Client: The site on my target, a GAF domain-containing protein, is mostly loops, with exposed aromatic rings, open backbone and scattered charges. How can a 68-residue helical minibinder cover the rings without stranding polar groups away from water?

Consultant: We can follow its mutations, each round compared with the best design so far. Every structure and binding effect here is computed, not measured.

Client: The target is: MINSYLQQAQLSADTRLISAELTALEQALVSTSLPEVRWHYQIPQLGEGGACSLFGYLQDEPFKLTAYVTNNEQTHTKLANLQAIVNYIQQQTGVDWYGIYQTHDTAQGKQLLKLAYHGAPSRPLFPLTADFAAGSNNVQVALSKTGRIINNVEQYLSQGGEYYTCDPKVKSEVCLPLFNRSGECVGIIDAEAFHNDFFDEKVLAVLIACCIKIPQFLV

The starting binder is: MTKLERHKKLLRMELENFESAVEQLEKTDDPEERAEILEMIELMFERIVETRAVIRKLARQIREEEER

Folding the sequences together gives this model.
């Protein structure tokens, strides 16, 4: 439910707008064909410490999602729905980057795994550790389970906020938790825009409506 | 890791990324792509300046606290 999500994520938002956007999202998912699933995708080379991408350098080998998610009819359909939600958000809002991450147990411990996205290549995995959280907004949200809305990165930093700016084009960013039916945080979404104040009341309603719907399609 | 140490680490990462962008500019001939890289370099420089300013502020605060 909308109120339950807002309480868990510690957010205030217009519940009427979210309800309307949730209805619109559900209708769009029924009426459109499912997109292709990116079972592999390009990723950047990472800088020292692994927190940020090196500008202009891609890894030679694509990231293979099949190393973490078995490719079968069920998982393929779920991932296709996640990509449909990503495409819907881009179409409705024009946001410059959007991605859906699920918490996943790996040989290296728990990590956020990028399942679907729109925008530039970016790292596929974020270690869910306190040490890594110091340099990652995504990990901070996943660990705190509290949504973050930054509509002016420059102002936030100047006021003493801790935000690691890997891409200086990003002027505003929203990172929101995803919850399962038990209320556990099972992932996050990350939305990035190249303009200040991009995430107004309407855009936030679209994003939050998607956060309520996404968990049924996690793998 | 202290807040000062985290920002020094951030500065090192920003400098590494800036260097990467300069390398890409050297490899790029297309005028439109070069203009995009130059715009990115300008933005990266602005972030470096800002991060340095935060480091200076934090170092000053630590010094003032030690003098109390």

What happens with M40Q and L43F in helix 2?

Consultant: Binder Met40 lies against target Phe55, Pro168 and Lys169, and Leu43 against Pro168. Predicted affinity falls sharply. No reliable binding pose emerges, so any explanation is tentative, but phenylalanine may be too bulky here.

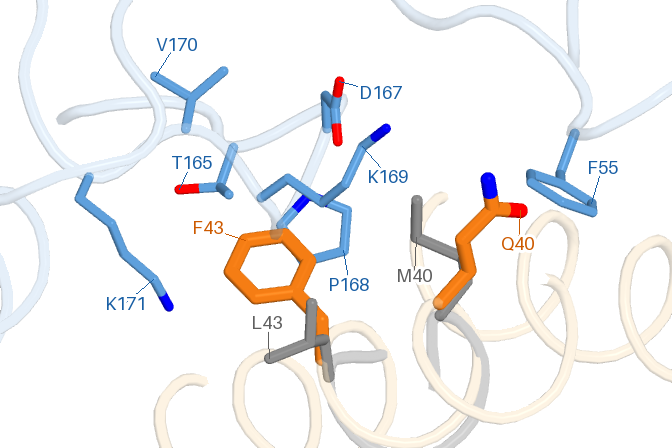
M40Q and L43F overlaid on the earlier pose near target Phe55, Pro168 and Lys169, with old side chains gray, new ones orange and target residues blue. In every panel, a dashed line is a polar contact in that particular model; some don't hold up in repeat predictions, and the text doesn't count them.

Client: And E16S in helix 1 with I37Y in helix 2?

Consultant: Glu16 meets target Gly47, Glu48 and Leu54, hydrogen-bonding to the Glu48 backbone; Ile37 touches target Phe55. The pair is predicted to bind worse. Ser16 hardly reaches the target, Tyr37 still touches Phe55, and binder Asn17 loses its bond to the Phe55 backbone. Either mutation could be responsible.

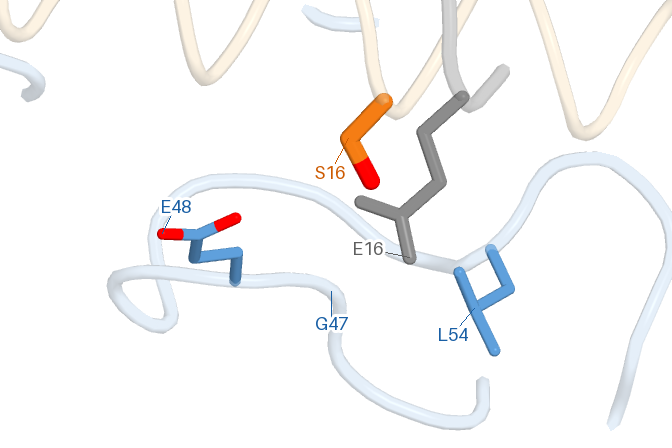
E16S beside target Gly47, Glu48 and Leu54.

Client: What about L10I and Q24Y, both in helix 1?

Consultant: Leu10 has no lasting contact, while Gln24 touches target Phe55 and hydrogen-bonds to the Gly56 backbone. Predicted affinity rises, and both are kept. Ile10 reaches target Tyr164, and Tyr24 spans Phe55 through Tyr57, giving up the hydrogen bond. Covering more aromatic surface probably helps.

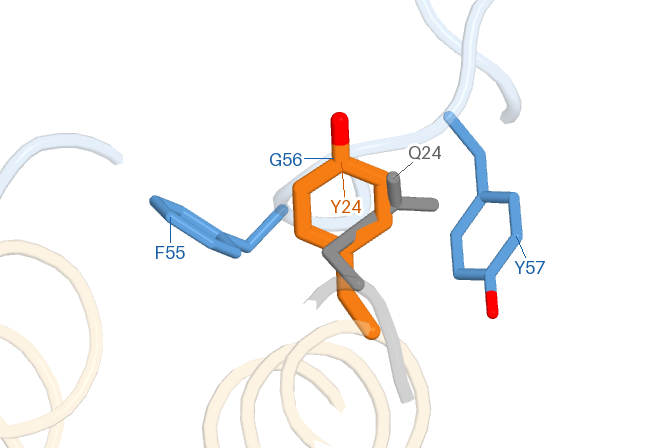
Q24Y beside target Phe55, Gly56 and Tyr57.

Client: Suppose we make K3N and R12L in helix 1.

Consultant: Lys3 grazes target Gly160 and Glu162; Arg12 has no regular partner. The calculation disfavors this pair. Neither replacement gains a contact, and binder Lys9 loses a salt bridge to target Asp131. Removing two positive charges near acidic groups might contribute.

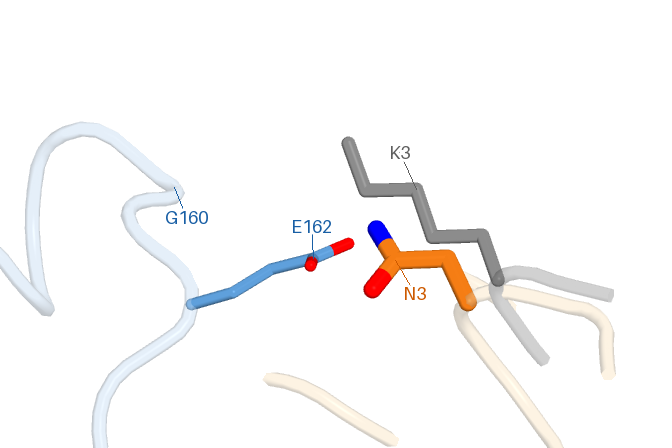
K3N near target Gly160 and Glu162.

Client: How do R47M and E50S fare in helix 2?

Consultant: Arg47 hydrogen-bonds to the backbone of target Val170, and Glu50 rests on target Leu157. They are predicted to impair binding. Met47 touches target Thr165 and Pro168 but cannot replace that bond, while Ser50 only brushes Leu157 and Ser158. Both losses may matter.

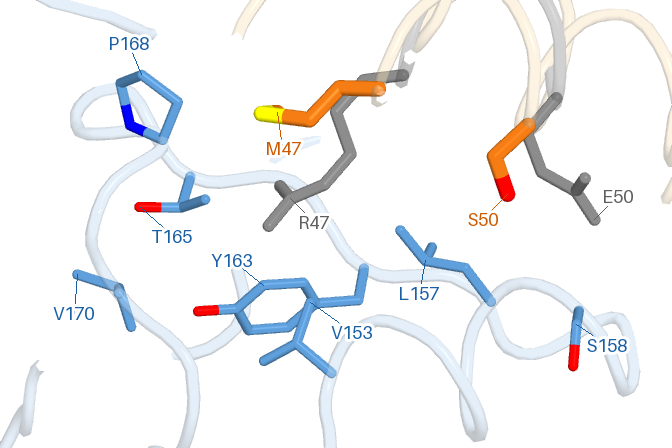
R47M and E50S near target Leu157, Ser158, Pro168 and Val170.

Client: Take M13L in helix 1, with E32K and E50I in helix 2.

Consultant: Met13 contacts target Ala51, Cys52, Gly135 and Tyr164, Glu32 is off the interface, and Glu50 meets target Leu157. Predicted affinity rises substantially, so all three carry forward. Leu13 retains those partners except Cys52, Lys32 touches nothing, and Ile50 covers target Glu154, Leu157 and Ser158. Replacing an acid with hydrocarbon beside a leucine and a glutamate plausibly helps, though its share isn't isolated.

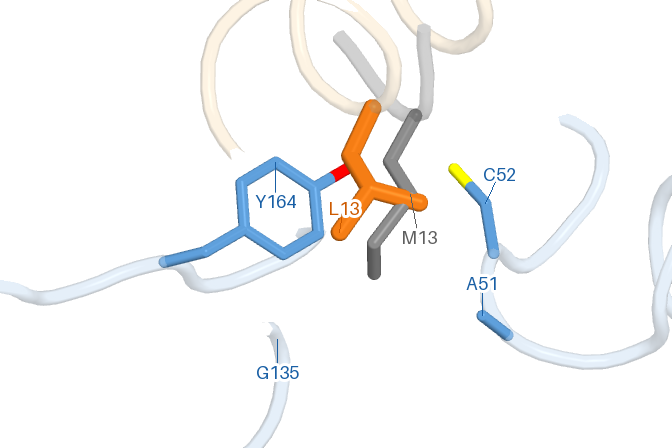
M13L among target Ala51, Cys52, Gly135 and Tyr164.

Client: What of R6L and Y24K in helix 1, plus L43R in helix 2?

Consultant: Arg6 forms a salt bridge with target Glu162, Tyr24 covers target Phe55 through Tyr57, and Leu43 touches target Pro168 and Lys169. This variant is predicted to bind worse. Leu6 loses the bridge, Lys24 bonds to the Gly56 backbone but leaves Phe55, and Arg43 brings positive charge near target Lys171. Each is a plausible cost.

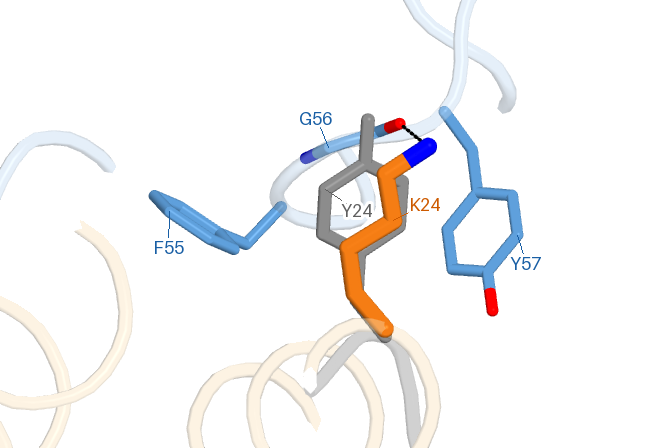
Y24K beside target Phe55, Gly56 and Tyr57.

Client: And E14M in helix 1, with M40D and L43T in helix 2?

Consultant: Glu14 touches target Tyr164. Met40 and Leu43 share target Pro168 and Lys169, with Met40 also reaching Phe55. The calculation favors the trio, which becomes the best design so far. Met14 adds target Leu157, Asp40 forms a salt bridge with Lys169, and the smaller Thr43 keeps Pro168. Binder Arg47 also pairs with target Glu154. Better nonpolar coverage could explain the gain, but credit can't be divided.

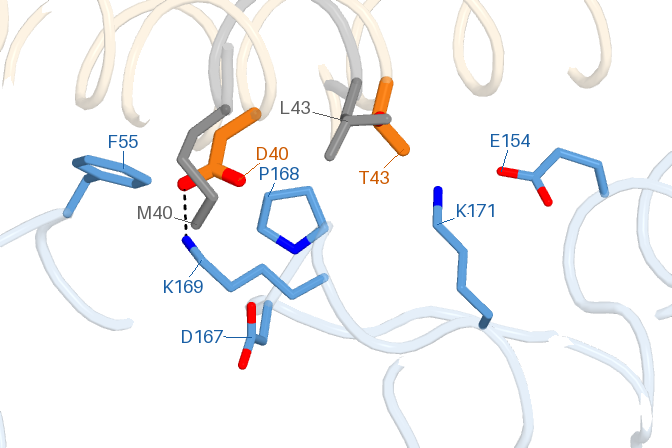
M40D and L43T near target Phe55, Pro168 and Lys169.

Client: What does L13Y in helix 1 do alongside E46G and V54T in helix 2?

Consultant: Leu13 touches target Tyr164 and bonds to it through the binder backbone. Glu46 sits near the like-charged target Glu154, and Val54 meets target Ser158. Predicted affinity is about unchanged, so none is kept. Tyr13 adds target Ala51, Cys52 and Gly135, Gly46 has no contact, and Thr54 makes only glancing ones. Gains and losses may cancel.

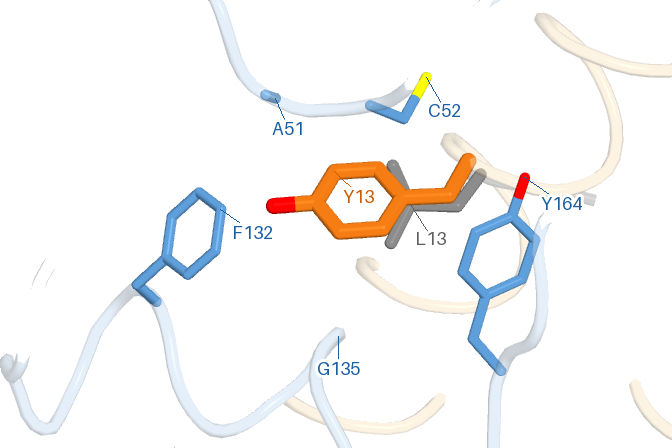
L13Y among target Ala51, Cys52, Gly135 and Tyr164.

Client: Consider R6K, N17I and S20V, all in helix 1.

Consultant: Arg6 pairs with target Glu162, while Asn17 and Ser20 hydrogen-bond to the backbones of target Cys166 and Phe55, respectively. The variant is predicted to bind far worse. The pose changes, and none of the replacements keeps a steady contact. Isoleucine and valine side chains cannot hydrogen-bond, so the binder may have lost anchors that position it.

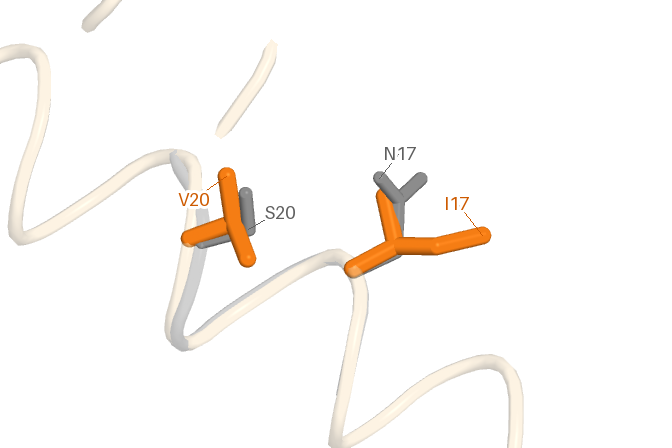
N17I and S20V, with the old binder overlaid on the new pose and no target residue near enough to draw.

Client: How about E16I and K27F in helix 1?

Consultant: Glu16 now has no steady partner, and Lys27 hydrogen-bonds to target Tyr57. The calculation shows no clear preference, and neither is retained. Ile16 finds target Cys52, while Phe27 only skims Tyr57. The Lys27 bond seems dispensable, or is compensated.

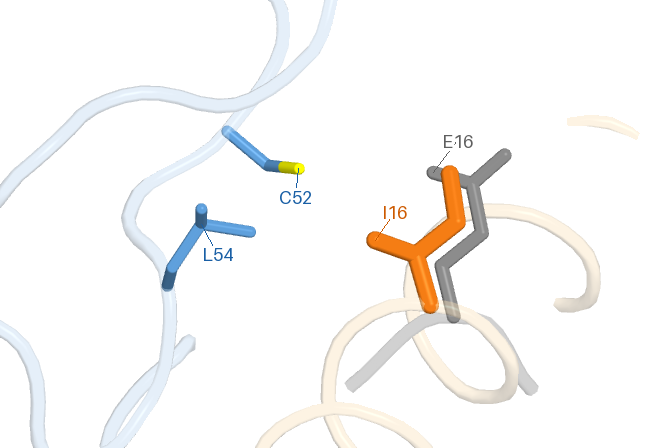
E16I near target Cys52 and Leu54.

Client: And K9D in helix 1, with D40L and E46D in helix 2?

Consultant: Lys9 bonds to the backbone of target Asp131, Asp40 pairs with target Lys169, and Glu46 neighbors target Glu154. Predicted affinity holds level, so the design stays put. Asp9 loses the bond, and Asp46 remains near Glu154. Leu40 still touches target Phe55, Pro168 and Lys169, suggesting that the salt bridge is optional.

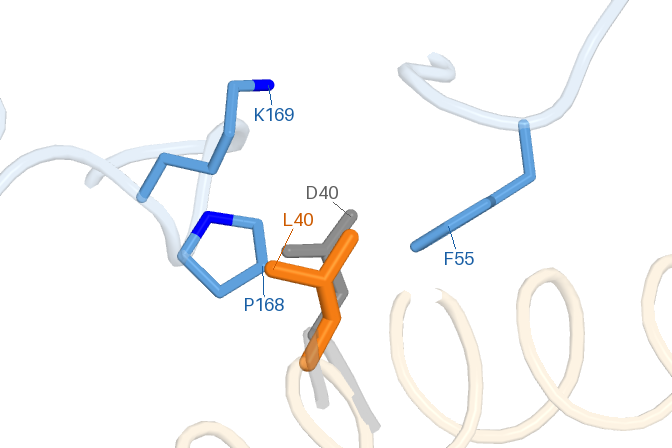
D40L beside target Phe55, Pro168 and Lys169.

Client: What follows from R6H and A21S in helix 1?

Consultant: Arg6 has its bridge to target Glu162, and Ala21 lies against target Phe55. The pair is predicted to bind about equally well and isn't adopted. His6 hydrogen-bonds to Glu162 and the backbone of target Ala134, apparently an adequate substitute. Ser21, still small, keeps Phe55.

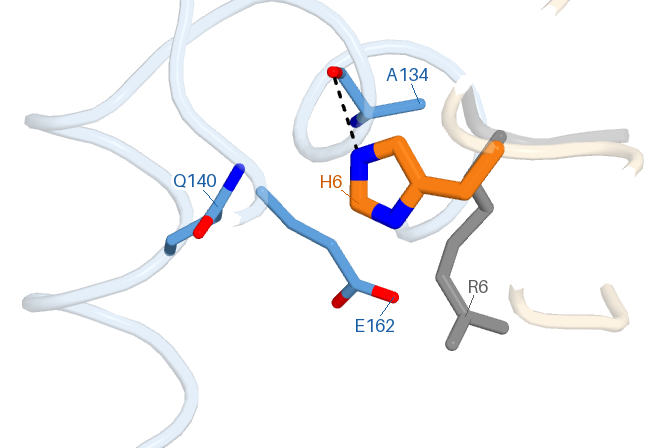
R6H near target Ala134 and Glu162.

Client: Try L13V and E16D in helix 1, with E46R in helix 2.

Consultant: Leu13 contacts target Tyr164, Glu16 is unengaged, and Glu46 faces target Glu154. Predicted binding barely moves, and these are set aside. Val13 keeps Tyr164, Asp16 remains free, and Arg46 forms a salt bridge with Glu154. The contacts don't explain why that brings no net benefit.

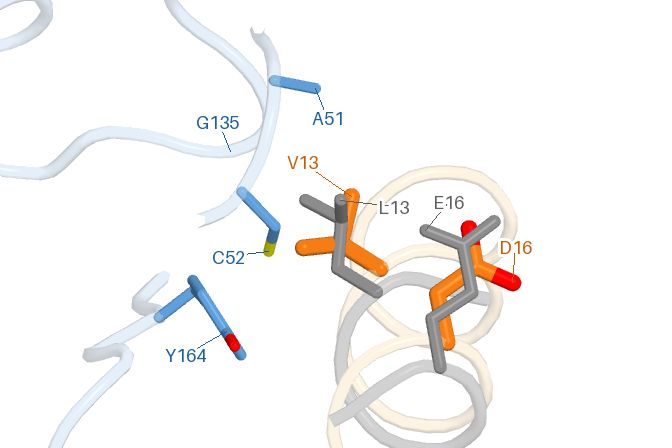
L13V and E16D, with target Ala51, Cys52, Gly135 and Tyr164.

Client: What about K3R and M14K in helix 1, and V54A in helix 2?

Consultant: Lys3 grazes target Gly160 and Glu162, Met14 lies against target Leu157 and Tyr164, and Val54 touches target Ser158. Predicted affinity falls. Arg3 gains a bond to the Gly160 backbone and a bridge to Glu162, but Lys14 leaves Leu157 and Ala54 loses contact. The lost nonpolar coverage probably outweighs the new polar links.

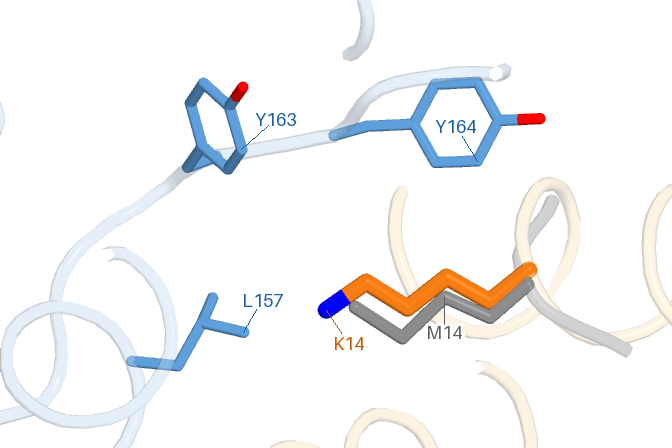
M14K near target Leu157, Tyr163 and Tyr164.

Client: And K9S in helix 1 with D40E in helix 2?

Consultant: Lys9 reaches target Asp131 and Ala134, and Asp40 pairs with target Lys169. The calculation rates this about even, so nothing carries forward. Ser9 scarcely meets Ala134. Glu40 keeps the same neighbors but loses the bridge and approaches target Asp167. Both positions again look tolerant.

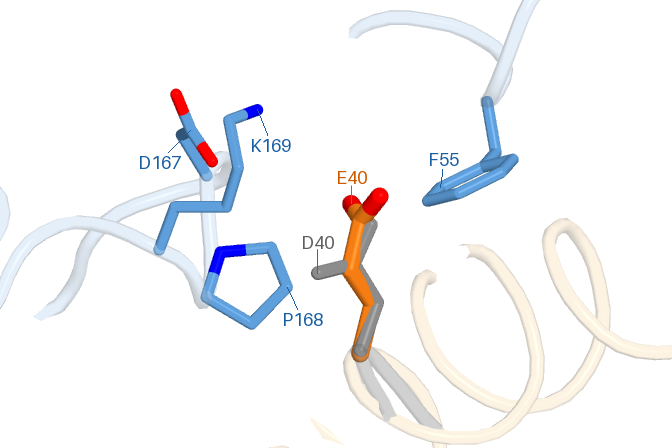
D40E near target Phe55, Asp167, Pro168 and Lys169.

Client: How about Y24M in helix 1 and P31E in helix 2?

Consultant: Tyr24 spans target Phe55 through Tyr57, and Pro31 is off the interface. Predicted affinity is essentially the same, and neither is kept. Glu31 touches nothing, while Met24 covers the same three residues, so coverage seems to matter more than an aromatic ring.

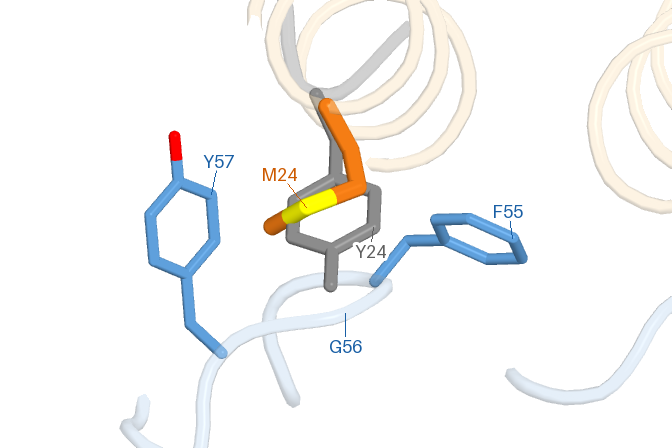
Y24M beside target Phe55, Gly56 and Tyr57.

Client: Which design is best overall?

Consultant: The one carrying L10I, M13L, E14M, Q24Y, E32K, M40D, L43T and E50I. It is predicted to bind far better than the start, with a confidently modelled interface.

Its sequence is: MTKLERHKKILRLMLENFESAVEYLEKTDDPKERAEILEDIETMFERIVITRAVIRKLARQIREEEER

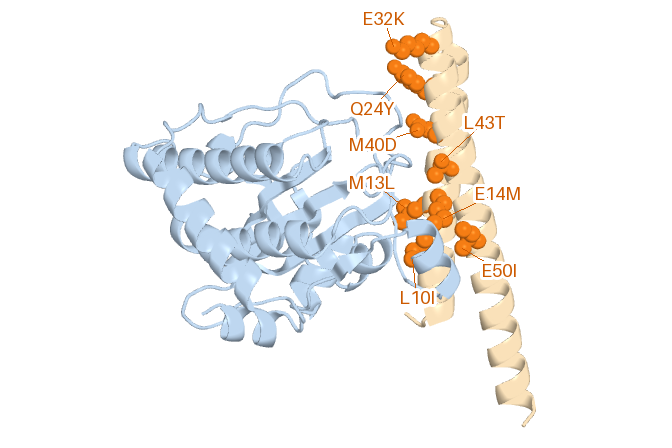
The final complex, with the target pale blue, the binder pale orange and the changed side chains as orange spheres.

Client: So what does this target want from a binder?

Consultant: The predictions favor nonpolar coverage held in place by polar anchors, although mutations always came in groups, so individual roles are inferred. Binder positions 14 and 50 suit hydrophobic side chains against target Leu157, with Ile10 and Leu13 covering target Tyr163 and Tyr164. Position 24 suits tyrosine or methionine across target Phe55 through Tyr57.

They also favor keeping binder Asn17, Ser20 and Arg47 for hydrogen bonds to the target backbone, and arginine or histidine at binder position 6 for target Glu162. Binder positions 9, 13, 40 and 46 accept some variety, and extra salt bridges are no guarantee of better predicted binding.

The combinations to avoid put bulky or positive side chains at binder position 43, lysine at 14 or 24, very small residues at 50 or 54, or hydrocarbon in place of the anchors.